# Side-chain changes in an antibody Fv directed at a halobacterial acetyltransferase

## Sequences and site

Target, an amino-acid N-acetyltransferase from Halobacteria: MGSVTLHLAEGDLDYAERLLSRSDLPVEDITASPVEMYYATAAAERIGIGGLEEYGDVGLLRSVVVEPSKRGQGYGSMLCESLETIARDRGVETLYLLTTTASDFFASEGYTTVERSIAPDAVQNTTEFGELCPSTAVCMRKTL

Starting antibody Fv: VH: EVQLVESGGGLIQPGGSLRLSCAASGLIFSLVRISWVRQAPGKGLEWVSVIDVGGKTKYADSVKGRFTISRDNSKNTLYLQMNSLRAEDTAVYYCARLSIDTSSWGQGTLVTVSS VL: DIQMTQSPSSLSASVGDRVTITCQASQDIDHYLNWYQQKPGKAPKLLIYDASFLQTGVPSRFSGSGSGTDFTFTISSLQPEDIATYYCQQDFGFPWTFGQGTRLEIK

The site comprised a target helix bearing Arg18, Ser21 and Arg22, the adjoining stretch from Asp24 to Glu28, the segment from Glu67 to Arg71, strand residue Arg46, and a loop containing Pro134 and Thr136. Numbering is sequential along each chain and follows no antibody scheme. All structures and binding effects described here were inferred by computation, not observed experimentally. Each variant was made from, and compared with, the working design, meaning the best design up to that point.

## Contacts around target Arg22

Variant 1 changed light-chain Tyr32, which lay against target Arg18 and Arg22, to Phe. Its affinity was estimated to be lower than that of the starting design, and Tyr32 was kept. The complex could not be placed reliably, so no new contacts could be assigned. Because Phe differs from Tyr only by lacking the hydroxyl, that group probably mattered.

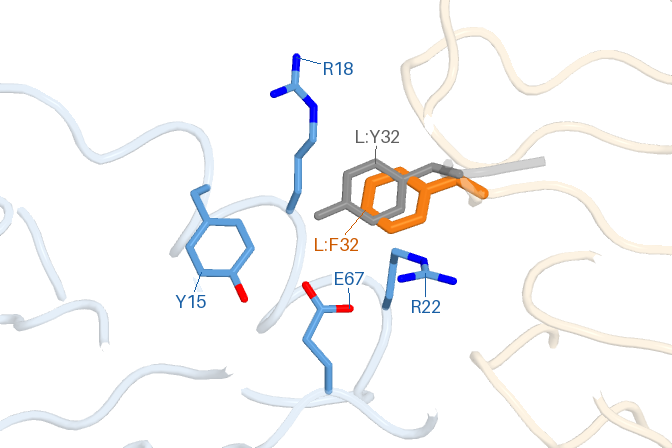
Light-chain Tyr32 to Phe near target Arg18, Arg22 and Glu67, with the old side chain in gray, the new one in orange and target residues in blue. These views use one predicted model apiece and draw its polar contacts as dashes; a bond that most other predictions lack is treated as absent in the text.

Variant 2 changed heavy-chain Ile100 to Ala in CDR-H3. The isoleucine had touched target Arg22 and Pro68 and shared a backbone-to-backbone hydrogen bond with Arg22. Assessed against the target, the variant showed a large predicted gain in affinity and became the working design. Alanine preserved these contacts, while heavy-chain Arg33 gained hydrogen bonds to the backbone of target Leu20 and Ser23, and heavy-chain Ser99 switched its hydrogen bond from the Arg22 backbone to target Asp24. The smaller side chain may have let the loop settle more comfortably.

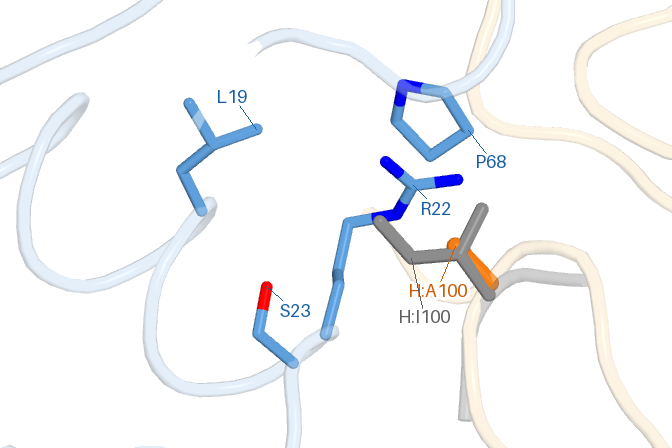
Heavy-chain Ile100 to Ala, with target Leu19, Arg22, Ser23 and Pro68.

## The edges of the site

Variant 3 combined heavy-chain Leu31 to Glu with light-chain Phe53 to Leu. The leucine had contacted target Thr100 and Pro134, and the phenylalanine target Ser69. This variant was predicted to bind more tightly, and both changes were carried forward. Glu31 stayed against Pro134 and hydrogen-bonded to target Thr136, while Leu53 reached target Pro68 as well as Ser69. The hydrogen bonds gained in variant 2 disappeared, although heavy-chain Arg33 gained one to target Ser21. Either the new polar contact or the fit of the leucine could have been responsible.

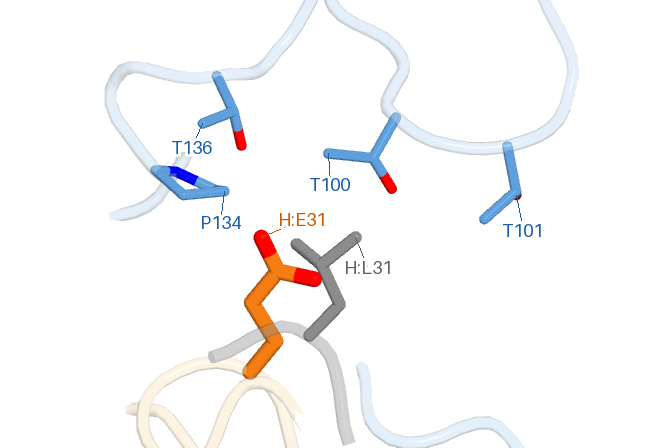
Heavy-chain Leu31 to Glu, with target Thr100, Pro134 and Thr136.

Variant 4 paired heavy-chain Gly54 to Leu with light-chain Phe94 to Leu. The glycine had only grazed target Glu28, and the phenylalanine had no persistent target contact. In the model, binding moved neither up nor down, and neither change was adopted. Leu54 met target Pro26 and Leu132, heavy-chain Val53 shifted from target Asp24 to Pro26, and Leu94 remained unengaged. Added hydrophobic contact thus brought no evident net benefit in this pairing.

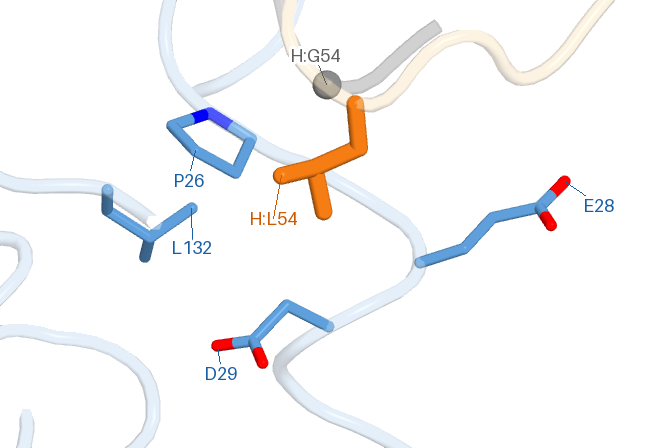
Heavy-chain Gly54 to Leu, with target Pro26, Glu28 and Leu132.

## The light-chain face

Variant 5 changed light-chain Asp91 to Gly in CDR-L3, where the aspartate had rested against target Arg22 in a salt bridge. The modeled complex suggested looser binding, and Asp91 was kept. Glycine made only glancing contact with target Arg18 and Arg22. Loss of the charge pair was the likely cause, and a new salt bridge from heavy-chain Asp101 to target Arg71 apparently did not compensate.

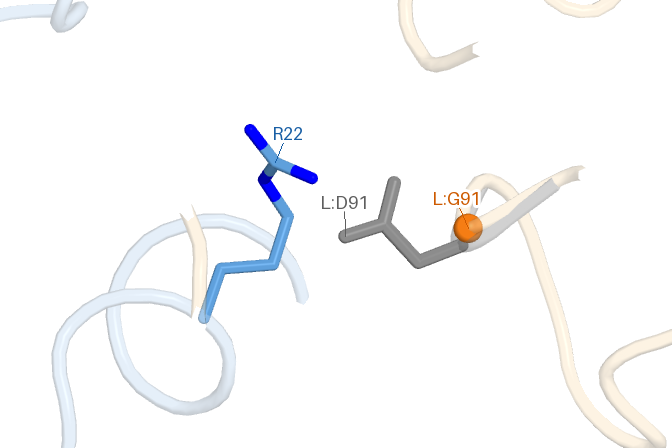
Light-chain Asp91 to Gly, with target Arg22.

Variant 6 combined light-chain Tyr32 to Phe with light-chain Leu53 to His. In the working design, Tyr32 now touched target Arg18, Leu19, Arg22 and Glu67 and hydrogen-bonded to Glu67, while Leu53 lay on target Pro68 and Ser69. Affinity was estimated to be far lower, and both changes were discarded. No dependable binding geometry emerged. Phe cannot form the bond to Glu67, which offered one explanation, but the contribution of His53 was not isolated.

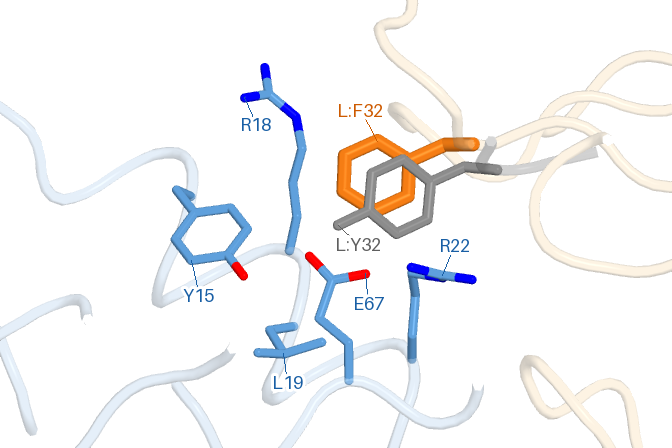
Light-chain Tyr32 to Phe, with target Arg18, Leu19, Arg22 and Glu67.

Variant 7 changed light-chain Tyr32 to His and light-chain Tyr49 to Asn. Tyr32 had the contacts just described, whereas Tyr49, a framework residue, only brushed target Pro68. The calculation returned a large loss in affinity, and both tyrosines stayed. The arrangement of the complex was again uncertain. Histidine is polar but shorter than tyrosine and may have failed to reach Glu67, although the framework change could also have contributed.

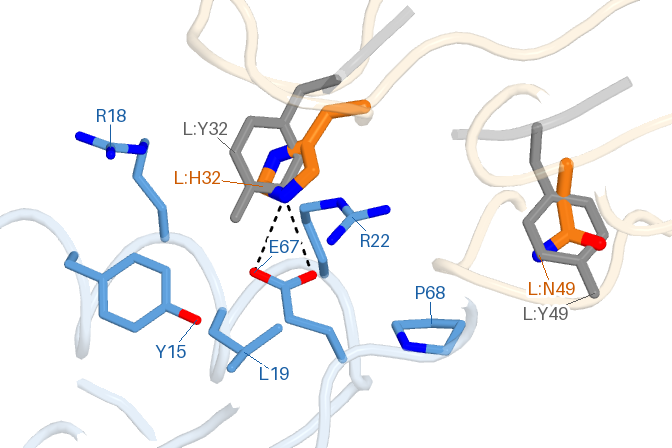
Light-chain Tyr32 to His and Tyr49 to Asn, with target Arg18, Arg22, Glu67 and Pro68.

Variant 8 changed light-chain Asp30 to Glu and light-chain Trp96 to Leu. Asp30 had scarcely reached target Arg46, and Trp96 had no lasting target contact. The variant was predicted to bind more tightly and became the working design. Glu30 formed a salt bridge with Arg46, heavy-chain Asp101 formed one with target Arg71, and Leu96 made no regular contact. The extra methylene of glutamate plausibly brought its charge within range, though an indirect effect of Leu96 could not be excluded.

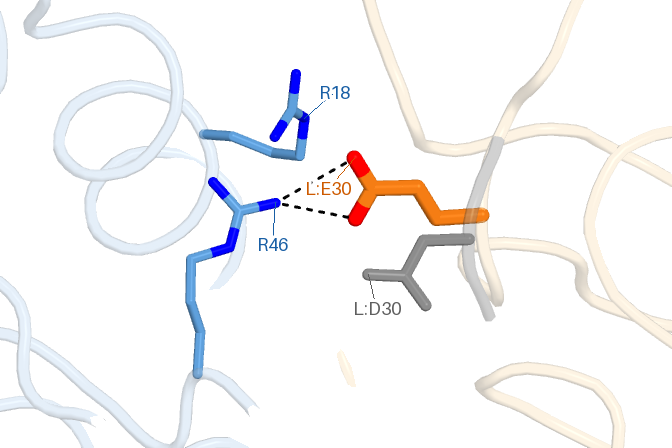
Light-chain Asp30 to Glu, with target Arg18 and Arg46.

## Contacts from target Arg18 to Asp24

Variant 9 combined heavy-chain Ile28 to Pro with light-chain Phe92 to Ser. Ile28 had no stable target contact, whereas Phe92 lay against target Arg18 and hydrogen-bonded to it through its own backbone. Modeled binding moved downward, and the changes were dropped. Ser92 hardly met Arg18, and heavy-chain Glu31 lost its bond to target Thr136, although light-chain Glu30 gained a salt bridge with Arg18. Removing the ring from beside the arginine may have been costly, but proline could also have disturbed CDR-H1.

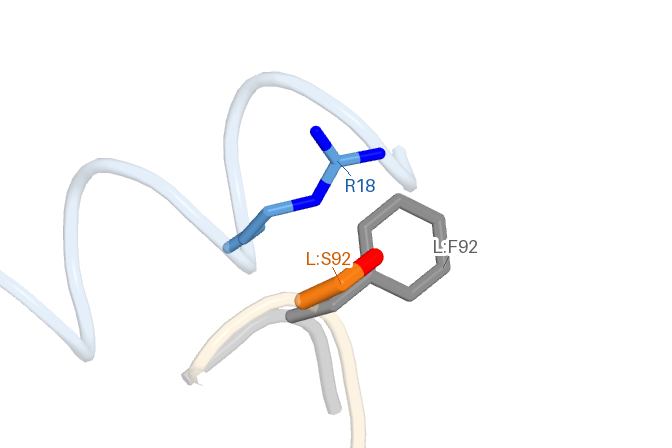
Light-chain Phe92 to Ser, with target Arg18.

Variant 10 changed heavy-chain Arg97, the salt-bridge partner of target Asp24, to Lys. The modeled complex pointed to looser binding, so arginine was retained. Lysine preserved the bridge, and heavy-chain Ser99 gained a hydrogen bond to Asp24, so the contacts did not explain the result. The planar guanidinium group may pair with this carboxylate better than an amine does.

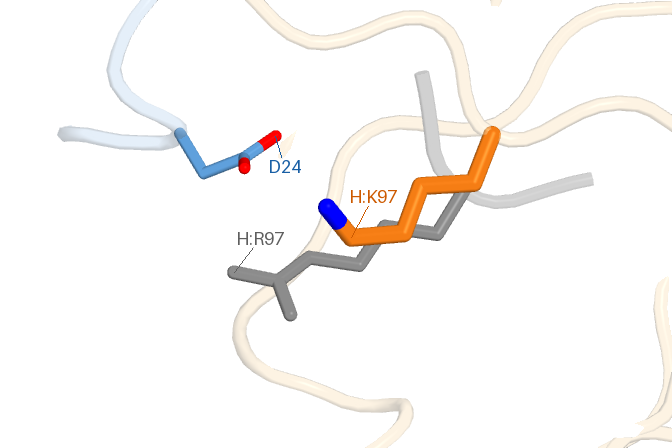
Heavy-chain Arg97 to Lys, with target Asp24.

Variant 11 changed heavy-chain Glu31 to Leu and heavy-chain Ala100 to Ile, restoring the starting residues. Glu31 had touched target Thr100 and Pro134 and hydrogen-bonded to Thr136, while Ala100 had contacted target Arg22 and bonded to its backbone. Estimated affinity was lower than that of the working design, which was kept. Leu31 retained the packing but lost the hydrogen bond, Ile100 added contact with target Pro68, and heavy-chain Lys56 left target Glu28. The result agreed with the preference for alanine in variant 2, without establishing a separate effect at position 31.

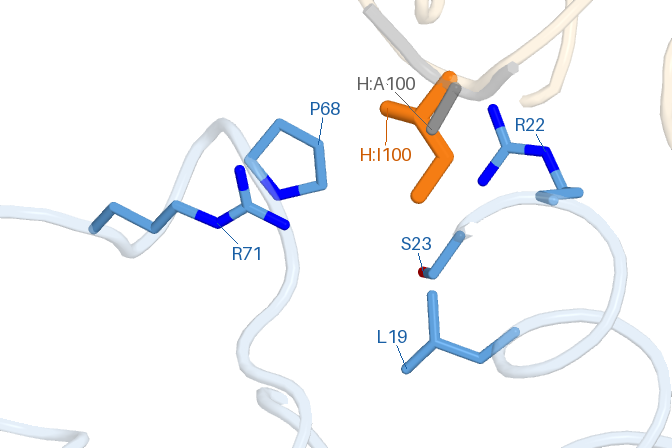
Heavy-chain Ala100 to Ile, with target Arg22, Pro68 and Arg71.

## CDR-L2 and the heavy-chain loops

Variant 12 changed light-chain Leu53, which rested on target Pro68 and Ser69, to Trp. Evaluation against the target gave a predicted loss in affinity, and leucine stayed. Tryptophan kept only the Ser69 contact. Despite some new heavy-chain packing, hydrogen bonds were lost between light-chain His31 and target Glu67 and between heavy-chain Glu31 and target Thr136. The bulky indole may have shifted the Fv on the site.

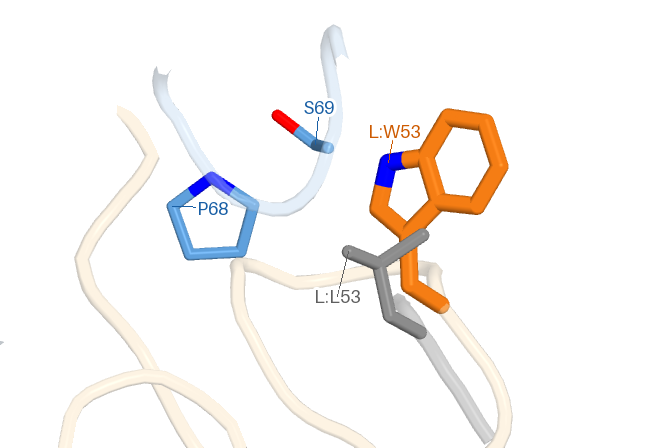
Light-chain Leu53 to Trp, with target Pro68 and Ser69.

Variant 13 changed heavy-chain Phe29 to Ile in CDR-H1 and heavy-chain Leu98 to Met in CDR-H3. Neither original residue had consistently touched the target. The variant was predicted to bind more tightly, and both changes entered the working design. The new residues also lacked sustained target contacts. However, heavy-chain Val53 gained contact with target Leu25 and Pro26, and heavy-chain Ser99 hydrogen-bonded to target Asp24, while heavy-chain Arg33 lost its bond to the target Ser21 backbone. One or both changes may have acted indirectly by repositioning the loops.

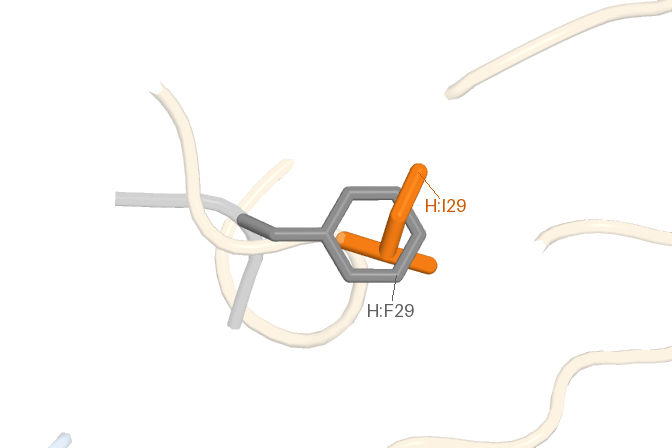
Heavy-chain Phe29 to Ile, with no target residue near enough to be drawn.

Variant 14 changed light-chain Asp50 to Gln and light-chain Leu53 to Gln. Asp50 had formed a salt bridge with target Arg22 while lying near the like charge of target Glu67, and Leu53 had contacted target Pro68 and Ser69. According to the model, binding moved downward, and neither change was kept. Gln50 hydrogen-bonded to Glu67 and Ser69 and touched Pro68, while Gln53 touched only Ser69. Arg22 lost its salt bridges to both light-chain position 50 and light-chain Asp91, which probably outweighed the new bonds, although loss of the leucine may also have counted.

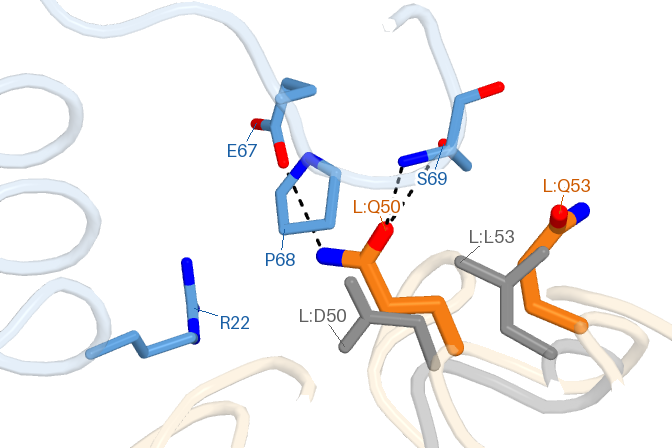
Light-chain Asp50 to Gln and Leu53 to Gln, with target Arg22, Glu67, Pro68 and Ser69.

Variant 15 changed only light-chain Asp50, still paired with target Arg22 and close to Glu67, to Asn. The modeled complex suggested much looser binding, and aspartate was retained. The salt bridge gave way to a hydrogen bond with Arg22. Light-chain Tyr32 also lost its packing against Glu67, as did light-chain Leu53 against target Pro68. Since Asn and Asp are nearly the same size, the charge appeared to be worth more than relief of any repulsion from Glu67.

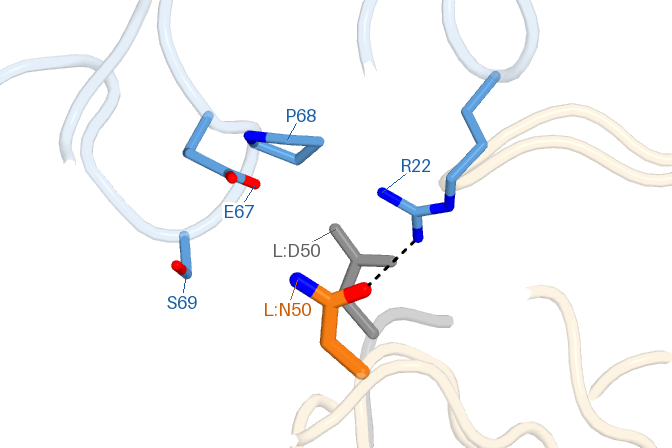
Light-chain Asp50 to Asn, with target Arg22, Glu67, Pro68 and Ser69.

## The interface as a whole

The best design overall was variant 13, which was predicted to bind far better than the starting Fv. It carried heavy-chain Phe29 to Ile, Leu31 to Glu, Leu98 to Met and Ile100 to Ala, together with light-chain Asp30 to Glu, Phe53 to Leu and Trp96 to Leu.

Final sequences: VH: EVQLVESGGGLIQPGGSLRLSCAASGLIISEVRISWVRQAPGKGLEWVSVIDVGGKTKYADSVKGRFTISRDNSKNTLYLQMNSLRAEDTAVYYCARMSADTSSWGQGTLVTVSS VL: DIQMTQSPSSLSASVGDRVTITCQASQDIEHYLNWYQQKPGKAPKLLIYDASLLQTGVPSRFSGSGSGTDFTFTISSLQPEDIATYYCQQDFGFPLTFGQGTRLEIK

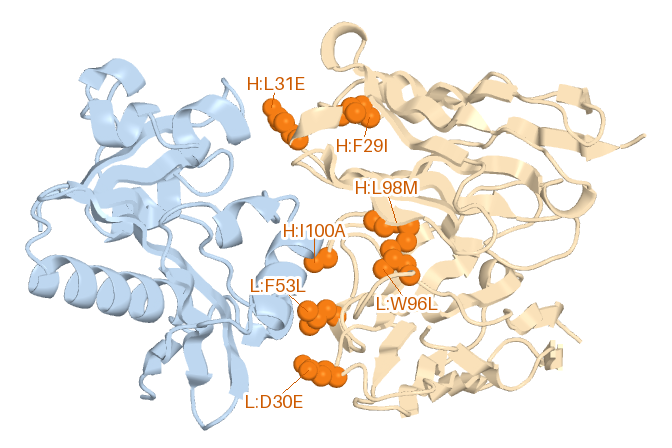
The whole final complex, with the target in pale blue, the binder in pale orange and side chains that differ from the start as orange spheres.

The predictions favored a binder organized around target Arg22, with aspartates at light-chain positions 50 and 91 and a small residue, alanine, at heavy-chain position 100, where the backbone supplied the hydrogen bond. They also favored light-chain Tyr32, with its ring against target Arg18 and Arg22 and its hydroxyl available to Glu67, and heavy-chain Arg97 opposite target Asp24.

Support for other positions came largely from paired changes and was less certain. The favored designs had light-chain Phe92 against target Arg18, light-chain Glu30 reaching target Arg46, a medium-sized aliphatic residue at light-chain position 53 over target Pro68 and Ser69, and heavy-chain Glu31 beside target Pro134. Residues without direct contacts also appeared to matter.

The predictions disfavored neutralizing either acidic partner of target Arg22, removing the light-chain Tyr32 hydroxyl, substituting lysine for heavy-chain Arg97, and adding bulk at heavy-chain position 100 or light-chain position 53. Additional contacts alone did not reliably improve computed binding.